# Side-chain requirements of a minibinder against a cupin domain protein

A threonine in a loop of the target, an (S)-ureidoglycine aminohydrolase cupin domain-containing protein from Pseudomonadota, lay against both contacting helices of a 71-residue minibinder. All structures and outcomes described here were computed, and none was measured experimentally.

Target sequence: MKTRIWSGASSAPPLPIAETNASKNEDQTMTITAFGKYTAPKSTPITADLDGWKPVAGTPSMKTWIENKTADGKFLTGFWEAMPGTYHVTYKADELIHLFEGKVTLTEDGTGKTAQFSAGDSFQIDAGFVGTWKTEERIRKIFAIRIA

Starting binder: GLEDMTPDERAKFDDFYPTFSPSLDFIAFMGLGKKAEADHLALAREDALARGLTDSMFDLQVQIYREAAAQ

Predicted complex (target, then binder):
């Protein structure tokens, strides 16, 4: 009987031992950005509804914290909060989502297909989704968006 | 300008600028409008003051942002 042992490929990320010039931080971005806790985001939130989001039922509202943006501006990561209510949404970018809190029902236009997610769930919405986002319980999430 | 700050003031200044400036870029890129920009700047000022920046320091951050965006 033969047993094959797989050694996985690994990257050897740079391991900063210590930053001898601690607090020097002008354009010396580390390759690591800490967001902190989703309950106390570091950035100032955007309080306007995002482009492509139109209220259609109840009184939904949102806050968006952009915690990091890559130098090319095409990869945005951060936190988001939504209060109960329904938006019609048009997705122009891919979005990876993990819910810390809350409940959402997504319904696709045309097909009427639904998906439901709650605290602890992760999912991705691809560009081209058109439908409704019904926040059933206040959502707090982390997101990553890639803009083409 | 920047040279007039104490080291402690400069540290607060540098720490705060990246907490609101990417959102201004996003607001502009997405065309969310002048009201969204004004509302964001008002909230960012409140946050700056809460973190120990002065109004003058925040005014300078906005000036720096706008000069960079005009290029």
């Amino acid at each position: 009987m033969k047993t094959r042992i797989w050694s996985g490929a690994s990257s050897a990320p740079p391991l900063p031992i210590a930053e001898t010039n601690a607090s020097k931080n002008e354009d010396q971005t580390m390759t690591i950005t800490a967001f902190g806790k989703y309950t106390a985001p570091k950035s100032t939130p955007i309080t306007a509804d995002l482009d492509g989001w139109k209220p259609v039922a109840g009184t939904p509202s949102m806050k968006t914290w952009i915690e990091n943006k890559t130098a090319d501006g095409k990869f945005l990561t951060g936190f988001w909060e939504a209060m109960p209510g329904t938006y019609h949404v048009t997705y122009k970018a891919d979005e990876l989502i993990h819910l810390f809190e809350g409940k959402v029902t997504l319904t696709e236009d045309g097909t009427g297909k639904t998906a439901q997610f709650s605290a602890g769930d992760s999912f991705q919405i691809d560009a081209g989704f058109v439908g409704t986002w019904k926040t059933e319980e206040r959502i707090r999430k982390i997101f990553a968006i890639r803009i083409a | 300008g920047l040279e007039d700050m104490t080291p402690d003031e400069r540290a607060k200044f540098d720490d705060f600028y990246p907490t609101f400036s990417p959102s201004l870029d996003f607001i502009a890129f997405m065309g969310l409008g002048k009201k969204a920009e004004a509302d964001h700047l008002a909230l960012a000022r409140e946050d700056a003051l809460a973190r120990g920046l002065t109004d003058s320091m925040f005014d300078l951050q906005v000036q720096i942002y706008r000069e960079a965006a005009a290029q």

The threonine, T44, belonged to a target loop spanning K42 to D51. The binder's first helix ran along this loop and reached strand residues K69 and L76, while its second helix covered K42, T44 and P45. Every substitution below was made in the binder, on the running best, which was initially the starting design.

## Step 1. H40N

Binder H40, in the second helix, rested on target T44 and hydrogen-bonded to the backbone of P45. The binder bearing H40N was predicted to bind far worse than the running best. No reliable pose emerged, perhaps because asparagine covers less of the loop than a ring does.

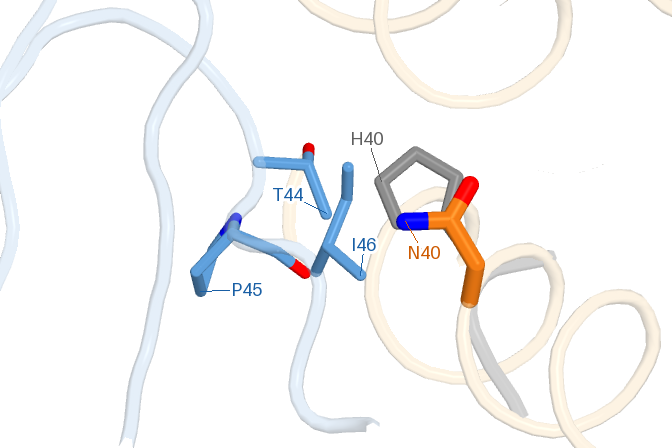
H40N overlaid on the earlier pose near target T44, P45 and I46, with the old side chain gray, the new one orange and target residues blue. Throughout, dashed lines are the polar contacts of just the one model drawn; only those that persist from model to model count as bonds in the text.

## Step 2. F20Y and L32A

Binder F20 only grazed target T44, whereas L32, in a binder loop, lay against target L50 and D51. The computed verdict on the pair was strongly detrimental, and the pose was uncertain. Alanine may have left target L50 poorly covered, although either substitution could have contributed.

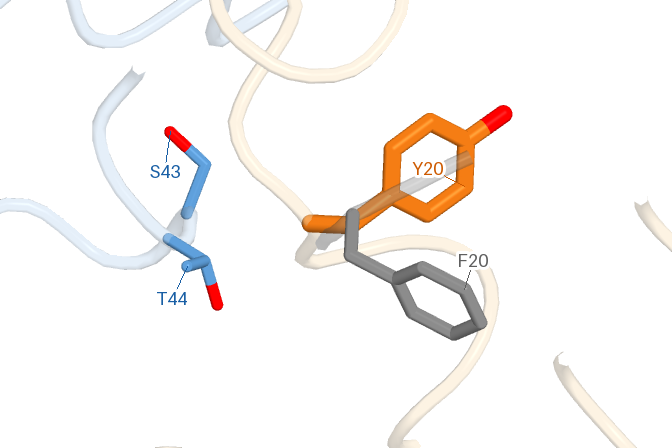
F20Y overlaid on the earlier pose near target S43 and T44.

## Step 3. D14Q and L43A

Binder D14 had no lasting contact with the target, and L43 leaned on target T44 and P45. Introduced together, the substitutions were a setback for predicted binding. The variant could not be placed reliably; the shortened leucine was the likelier cause, though it was not tested alone.

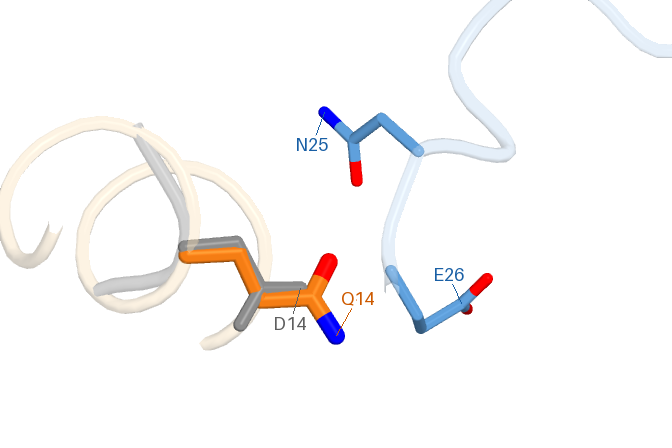
D14Q overlaid on the earlier pose near target N25 and E26.

## Step 4. D15H and S23V

In the binder's first helix, D15 made no regular target contact and S23 sat against target I46. The double variant was expected to bind far more weakly than the running best. Its pose was unresolved, and branched valine may have crowded a space suited to serine.

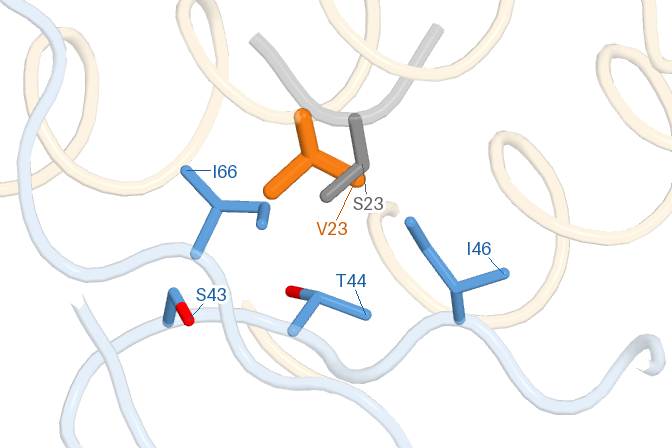
S23V beside target S43, T44, I46 and I66.

## Step 5. F20Y

Taken alone, F20Y added a hydroxyl to the binder ring that brushed target T44. The variant was computed to be detrimental and had no dependable pose, which so marginal a contact did not explain. The milder loss suggested that L32A had added to the damage in step 2.

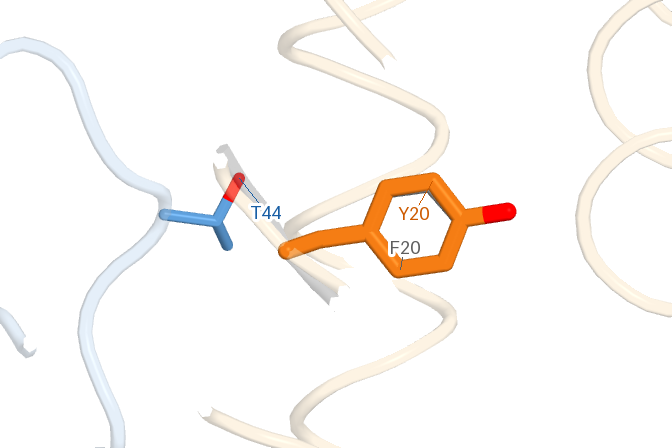
F20Y overlaid on the earlier pose near target T44.

## Step 6. P22W

Binder P22, in the first helix, scarcely reached target I66 and K69. Introduced into this binder, P22W was a large improvement in predicted binding and became the running best.

The tryptophan lay across target E67, N68 and K69. As the binder shifted, its H40 gained contact with target I46 and its D47 with target T44, while its T19 lost a backbone hydrogen bond to target T44. The gain could have come from the added surface or from removing proline, which constrains a helical backbone.

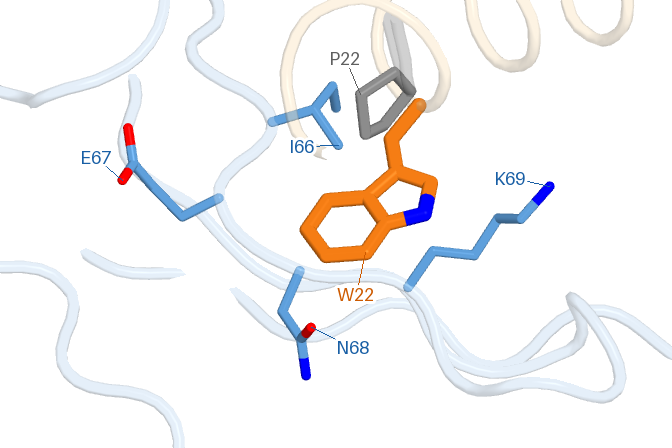
P22W beside target I66, E67, N68 and K69.

## Step 7. S23M and L32R

Binder S23 touched target I46, and binder L32 covered target L50 and D51. With both substitutions, the binder was predicted to hold far less well than the running best. No credible pose remained. Methionine may have been too long, or arginine a poor partner for target L50 despite the neighbouring aspartate.

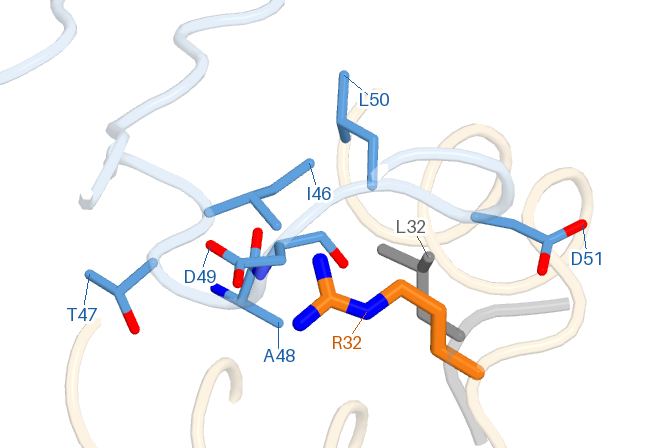
L32R overlaid on the earlier pose near target residues I46 to D51.

## Step 8. A44V and R51Q

In the second helix, binder A44 met target T44, and binder R51 hydrogen-bonded to the backbone of target K42. The modelled effect was severely detrimental, leaving the pose undetermined. Crowding by valine and loss of the arginine's reach were both possible causes.

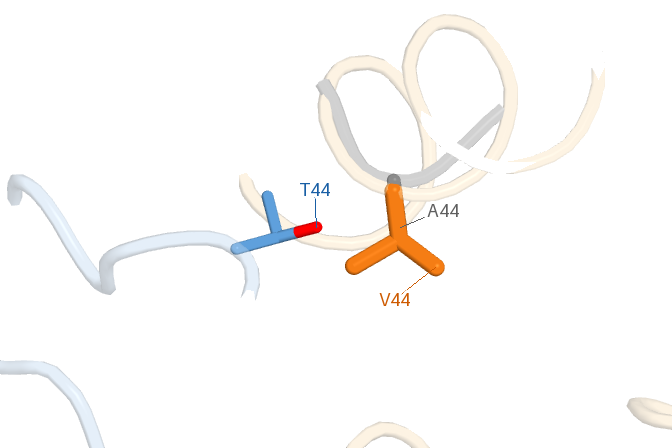
Binder A44V beside target T44.

## Step 9. D25H

Binder D25, in the first helix, formed a salt bridge with target K69. Its replacement by histidine was a setback for predicted affinity. In a shifted pose, histidine still touched the lysine but formed no salt bridge, suggesting that the negative charge mattered.

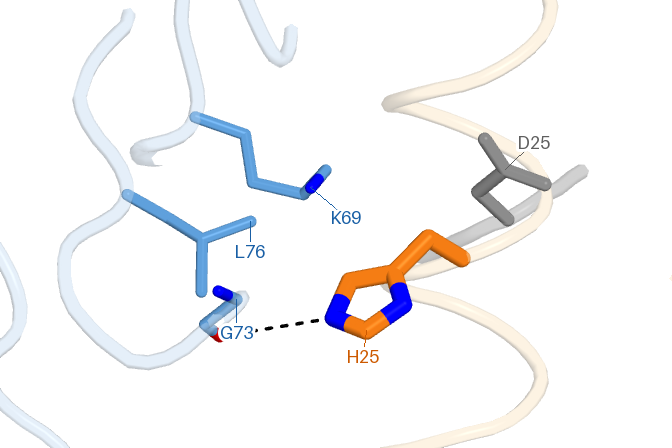
D25H beside target K69, G73 and L76.

## Step 10. L32P and L43F

Binder L32 lay on target L50 and D51, and binder L43 on target T44. The binder bearing both substitutions was expected to bind much more poorly than the running best. It had no reliable pose; proline may have distorted the binder loop, or phenylalanine may have crowded the threonine.

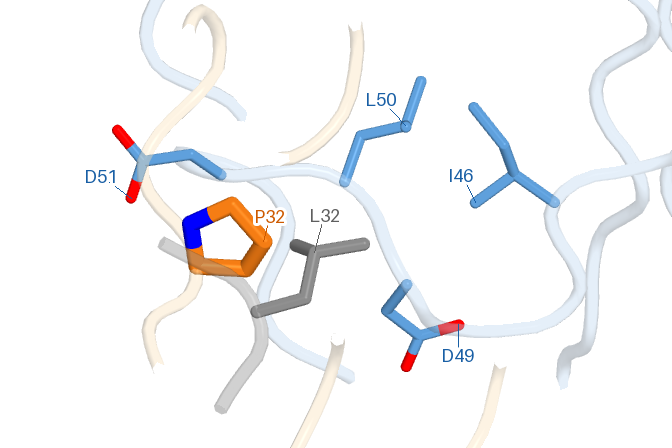
L32P beside target I46, D49, L50 and D51.

## Step 11. W22A and F26L

Binder W22 spanned target E67 to K69, while F26, a helical turn away, contacted target I46, L50, I66 and L76. The computed verdict was beneficial, and this variant became the running best.

Alanine retained only target K69, and leucine only I46 and I66, but the pose moved and binder M30 gained target L50. The smaller pair may have let the helix settle more favorably, though neither could be credited alone. Tryptophan was evidently dispensable here, so the gain in step 6 may have owed more to removing proline.

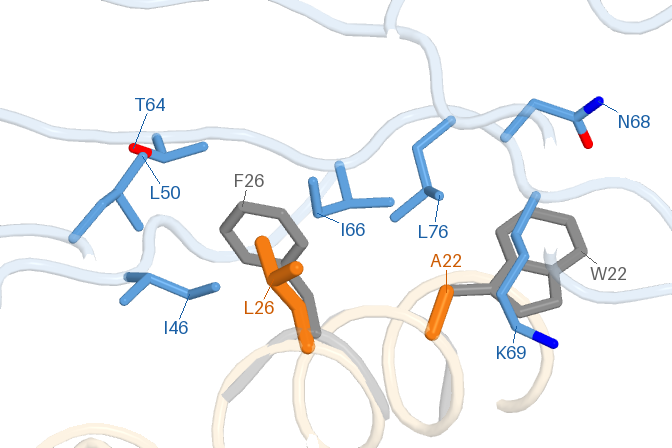
W22A and F26L among target I46, L50, I66, K69 and L76.

## Step 12. A11R

Binder A11, in the first helix, had no persistent contact with the target. A11R was a neutral change for predicted binding and was not kept. The pose shifted, but arginine likewise found no partner, consistent with a position outside the interface.

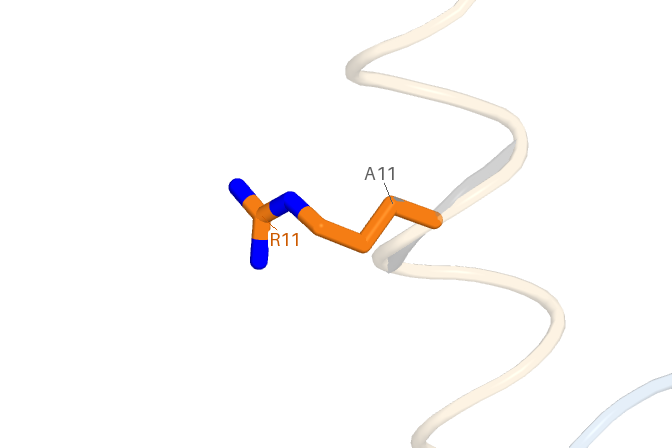
A11R, with the old binder overlaid on the new pose and no target residue near enough to draw.

## Step 13. L32E and A44R

Binder L32 rested on target L50 and D51, and binder A44 on target T44. The doubly substituted binder was predicted to bind far worse than the running best, with no trustworthy pose. Glutamate could have been repelled by target D51, and arginine was probably too large for the alanine's place.

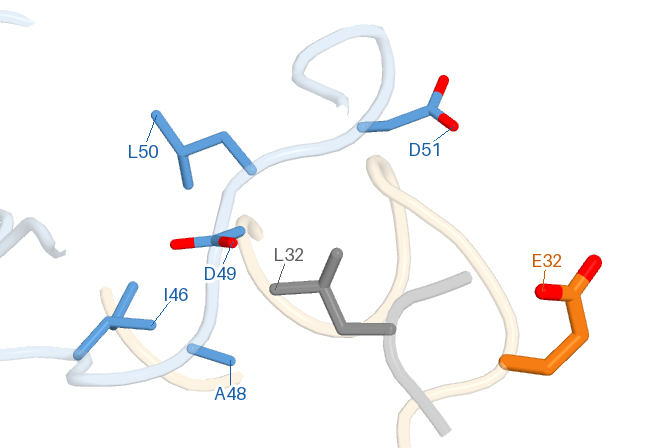
L32E overlaid on the earlier pose near target I46, D49, L50 and D51.

## Step 14. R51T

Binder R51 donated a hydrogen bond to the backbone of target K42. In the computation, R51T proved inconsequential, and arginine was retained. The pose shifted and threonine made no lasting contact, so the bond appeared expendable. This pointed to A44V as the likelier problem in step 8.

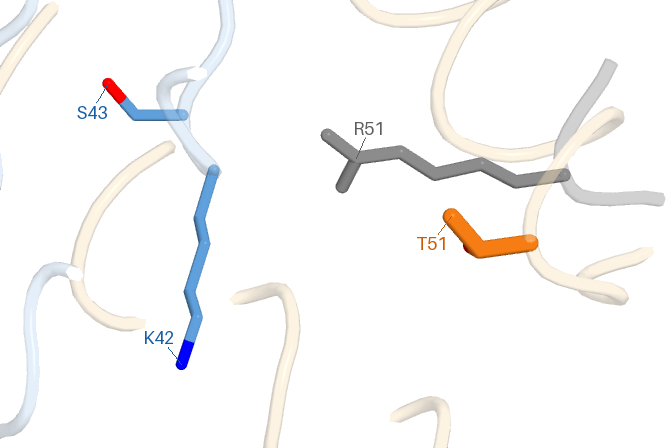
Binder R51T beside target K42 and S43.

## Step 15. F29N and A44N

Binder F29, in the first helix, touched target I147, and binder A44 touched target T44. Together the substitutions were a setback for predicted binding.

Binder N29 met target W6 instead, and binder N44 both touched and hydrogen-bonded to target T44. In the shifted pose, however, binder L43 lost target T44 and P45. The new bond apparently did not repay the lost nonpolar contacts.

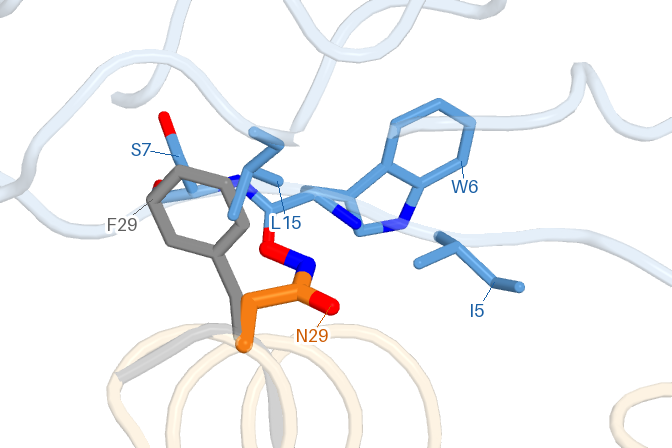
F29N near target I5, W6, S7 and L15, with the old binder overlaid on the new pose.

## Step 16. H40N and R51L

Binder H40 lay on target T44 and I46 and bonded to the P45 backbone; binder R51 bonded to the target K42 backbone. The variant was expected to bind far more weakly than the running best.

Asparagine kept the hydrogen bond but lost the packing, and leucine found no partner. As the pose moved, binder L43 lost target P45, and binder D47 no longer pressed on target T44. Given steps 1 and 14, loss of the ring was the probable cause.

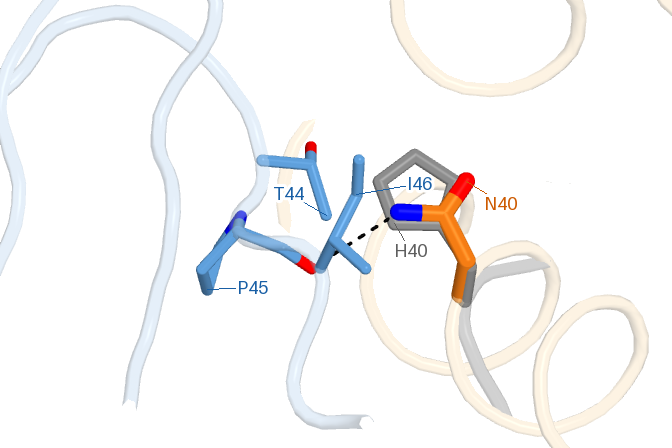
H40N near target T44, P45 and I46, with the old binder overlaid on the new pose.

## Step 17. A44L

This step changed only binder A44, whose methyl group met target T44. The computed verdict was strongly detrimental. No dependable pose was found, supporting the inference from steps 8, 13 and 15 that this position had little spare room.

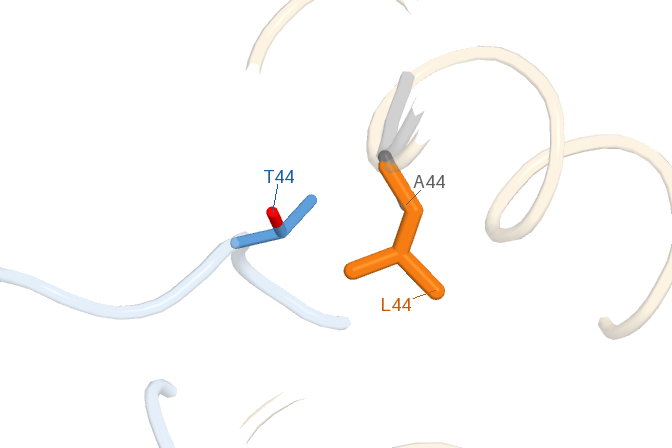
Binder A44L overlaid on the earlier pose near target T44.

## Step 18. F16Y and M30N

Binder F16 skimmed target T44, and binder M30 lay on target L50 and D51. Introduced together, the substitutions were a major setback for predicted affinity.

Tyrosine hydrogen-bonded to target T44, and asparagine to the backbone of target D51, which it still touched. Yet asparagine lost target L50, and in the shifted pose binder L32 lost target D51. Added hydrogen bonds again seemed a poor exchange for packing.

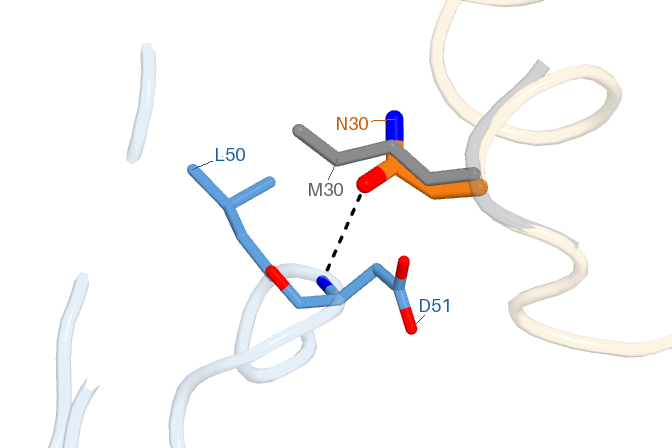
M30N beside target L50 and D51.

## Step 19. M30Q and H40F

Binder M30 covered target L50 and D51, while binder H40 touched target T44 and I46 and bonded to the P45 backbone. The binder bearing both substitutions was predicted to bind better than the running best and replaced it.

Glutamine, longer than asparagine, bonded to the target D51 backbone while keeping both of methionine's contacts. Phenylalanine gave up the hydrogen bond but spread over target T44, P45 and I46. The pose shifted, with binder L43 losing target T44 and P45, and binder D47 its packing on that threonine. Coverage by the ring may have compensated, but the substitutions were not tested separately.

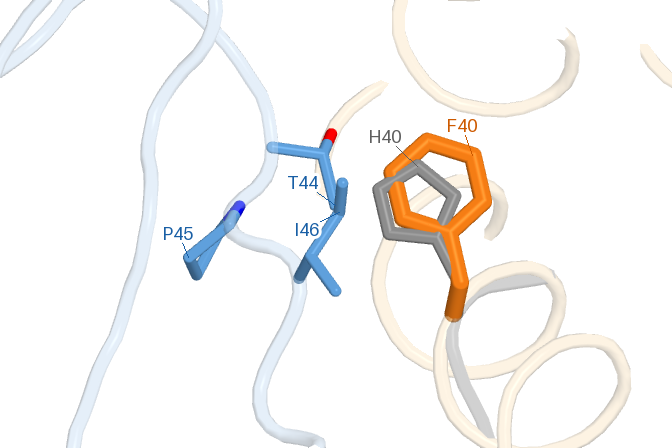
H40F near target T44, P45 and I46, with the old binder overlaid on the new pose.

## What the target wants from a binder

The best design came from step 19 and differed from the start by P22A, F26L, M30Q and H40F. Its interface was modelled with confidence, and its predicted binding was far better than the starting design's.

Final binder: GLEDMTPDERAKFDDFYPTFSASLDLIAFQGLGKKAEADFLALAREDALARGLTDSMFDLQVQIYREAAAQ

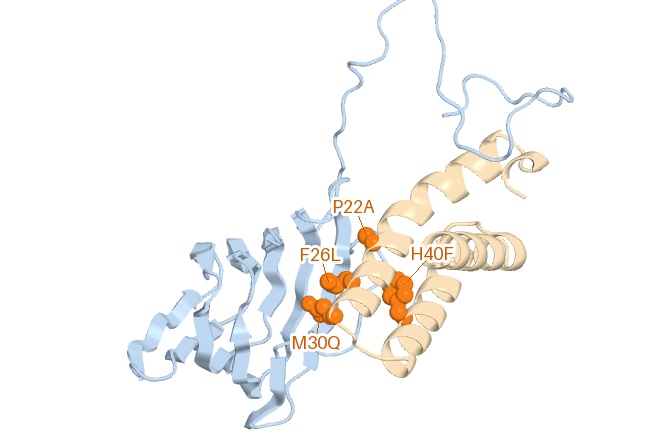
The final complex, with the target pale blue, the binder pale orange and side chains that differ from the start shown as orange spheres.

The predictions favored close coverage of the target loop. Target T44, P45 and I46 were best met by a ring at binder position 40, with alanine at 44 and a hydrogen bond from binder D47 to the threonine. Target I46 was also enclosed by the binder's small S23 and aliphatic L26 and I27. Target L50 and D51 suited leucine at binder position 32 and, at 30, a side chain long enough to pack while bonding to the backbone. Target K69 favored a negative charge at binder position 25, with alanine sufficient at 22.

The predictions argued against proline at binder position 22, tyrosine at 20, asparagine at 40 and enlargement at 44. Replacing binder S23 or L32 also fared poorly, though only in paired substitutions, while positions 11 and 51 each tolerated a change. Overall, new hydrogen bonds accompanied a predicted gain only where packing on the target loop was preserved.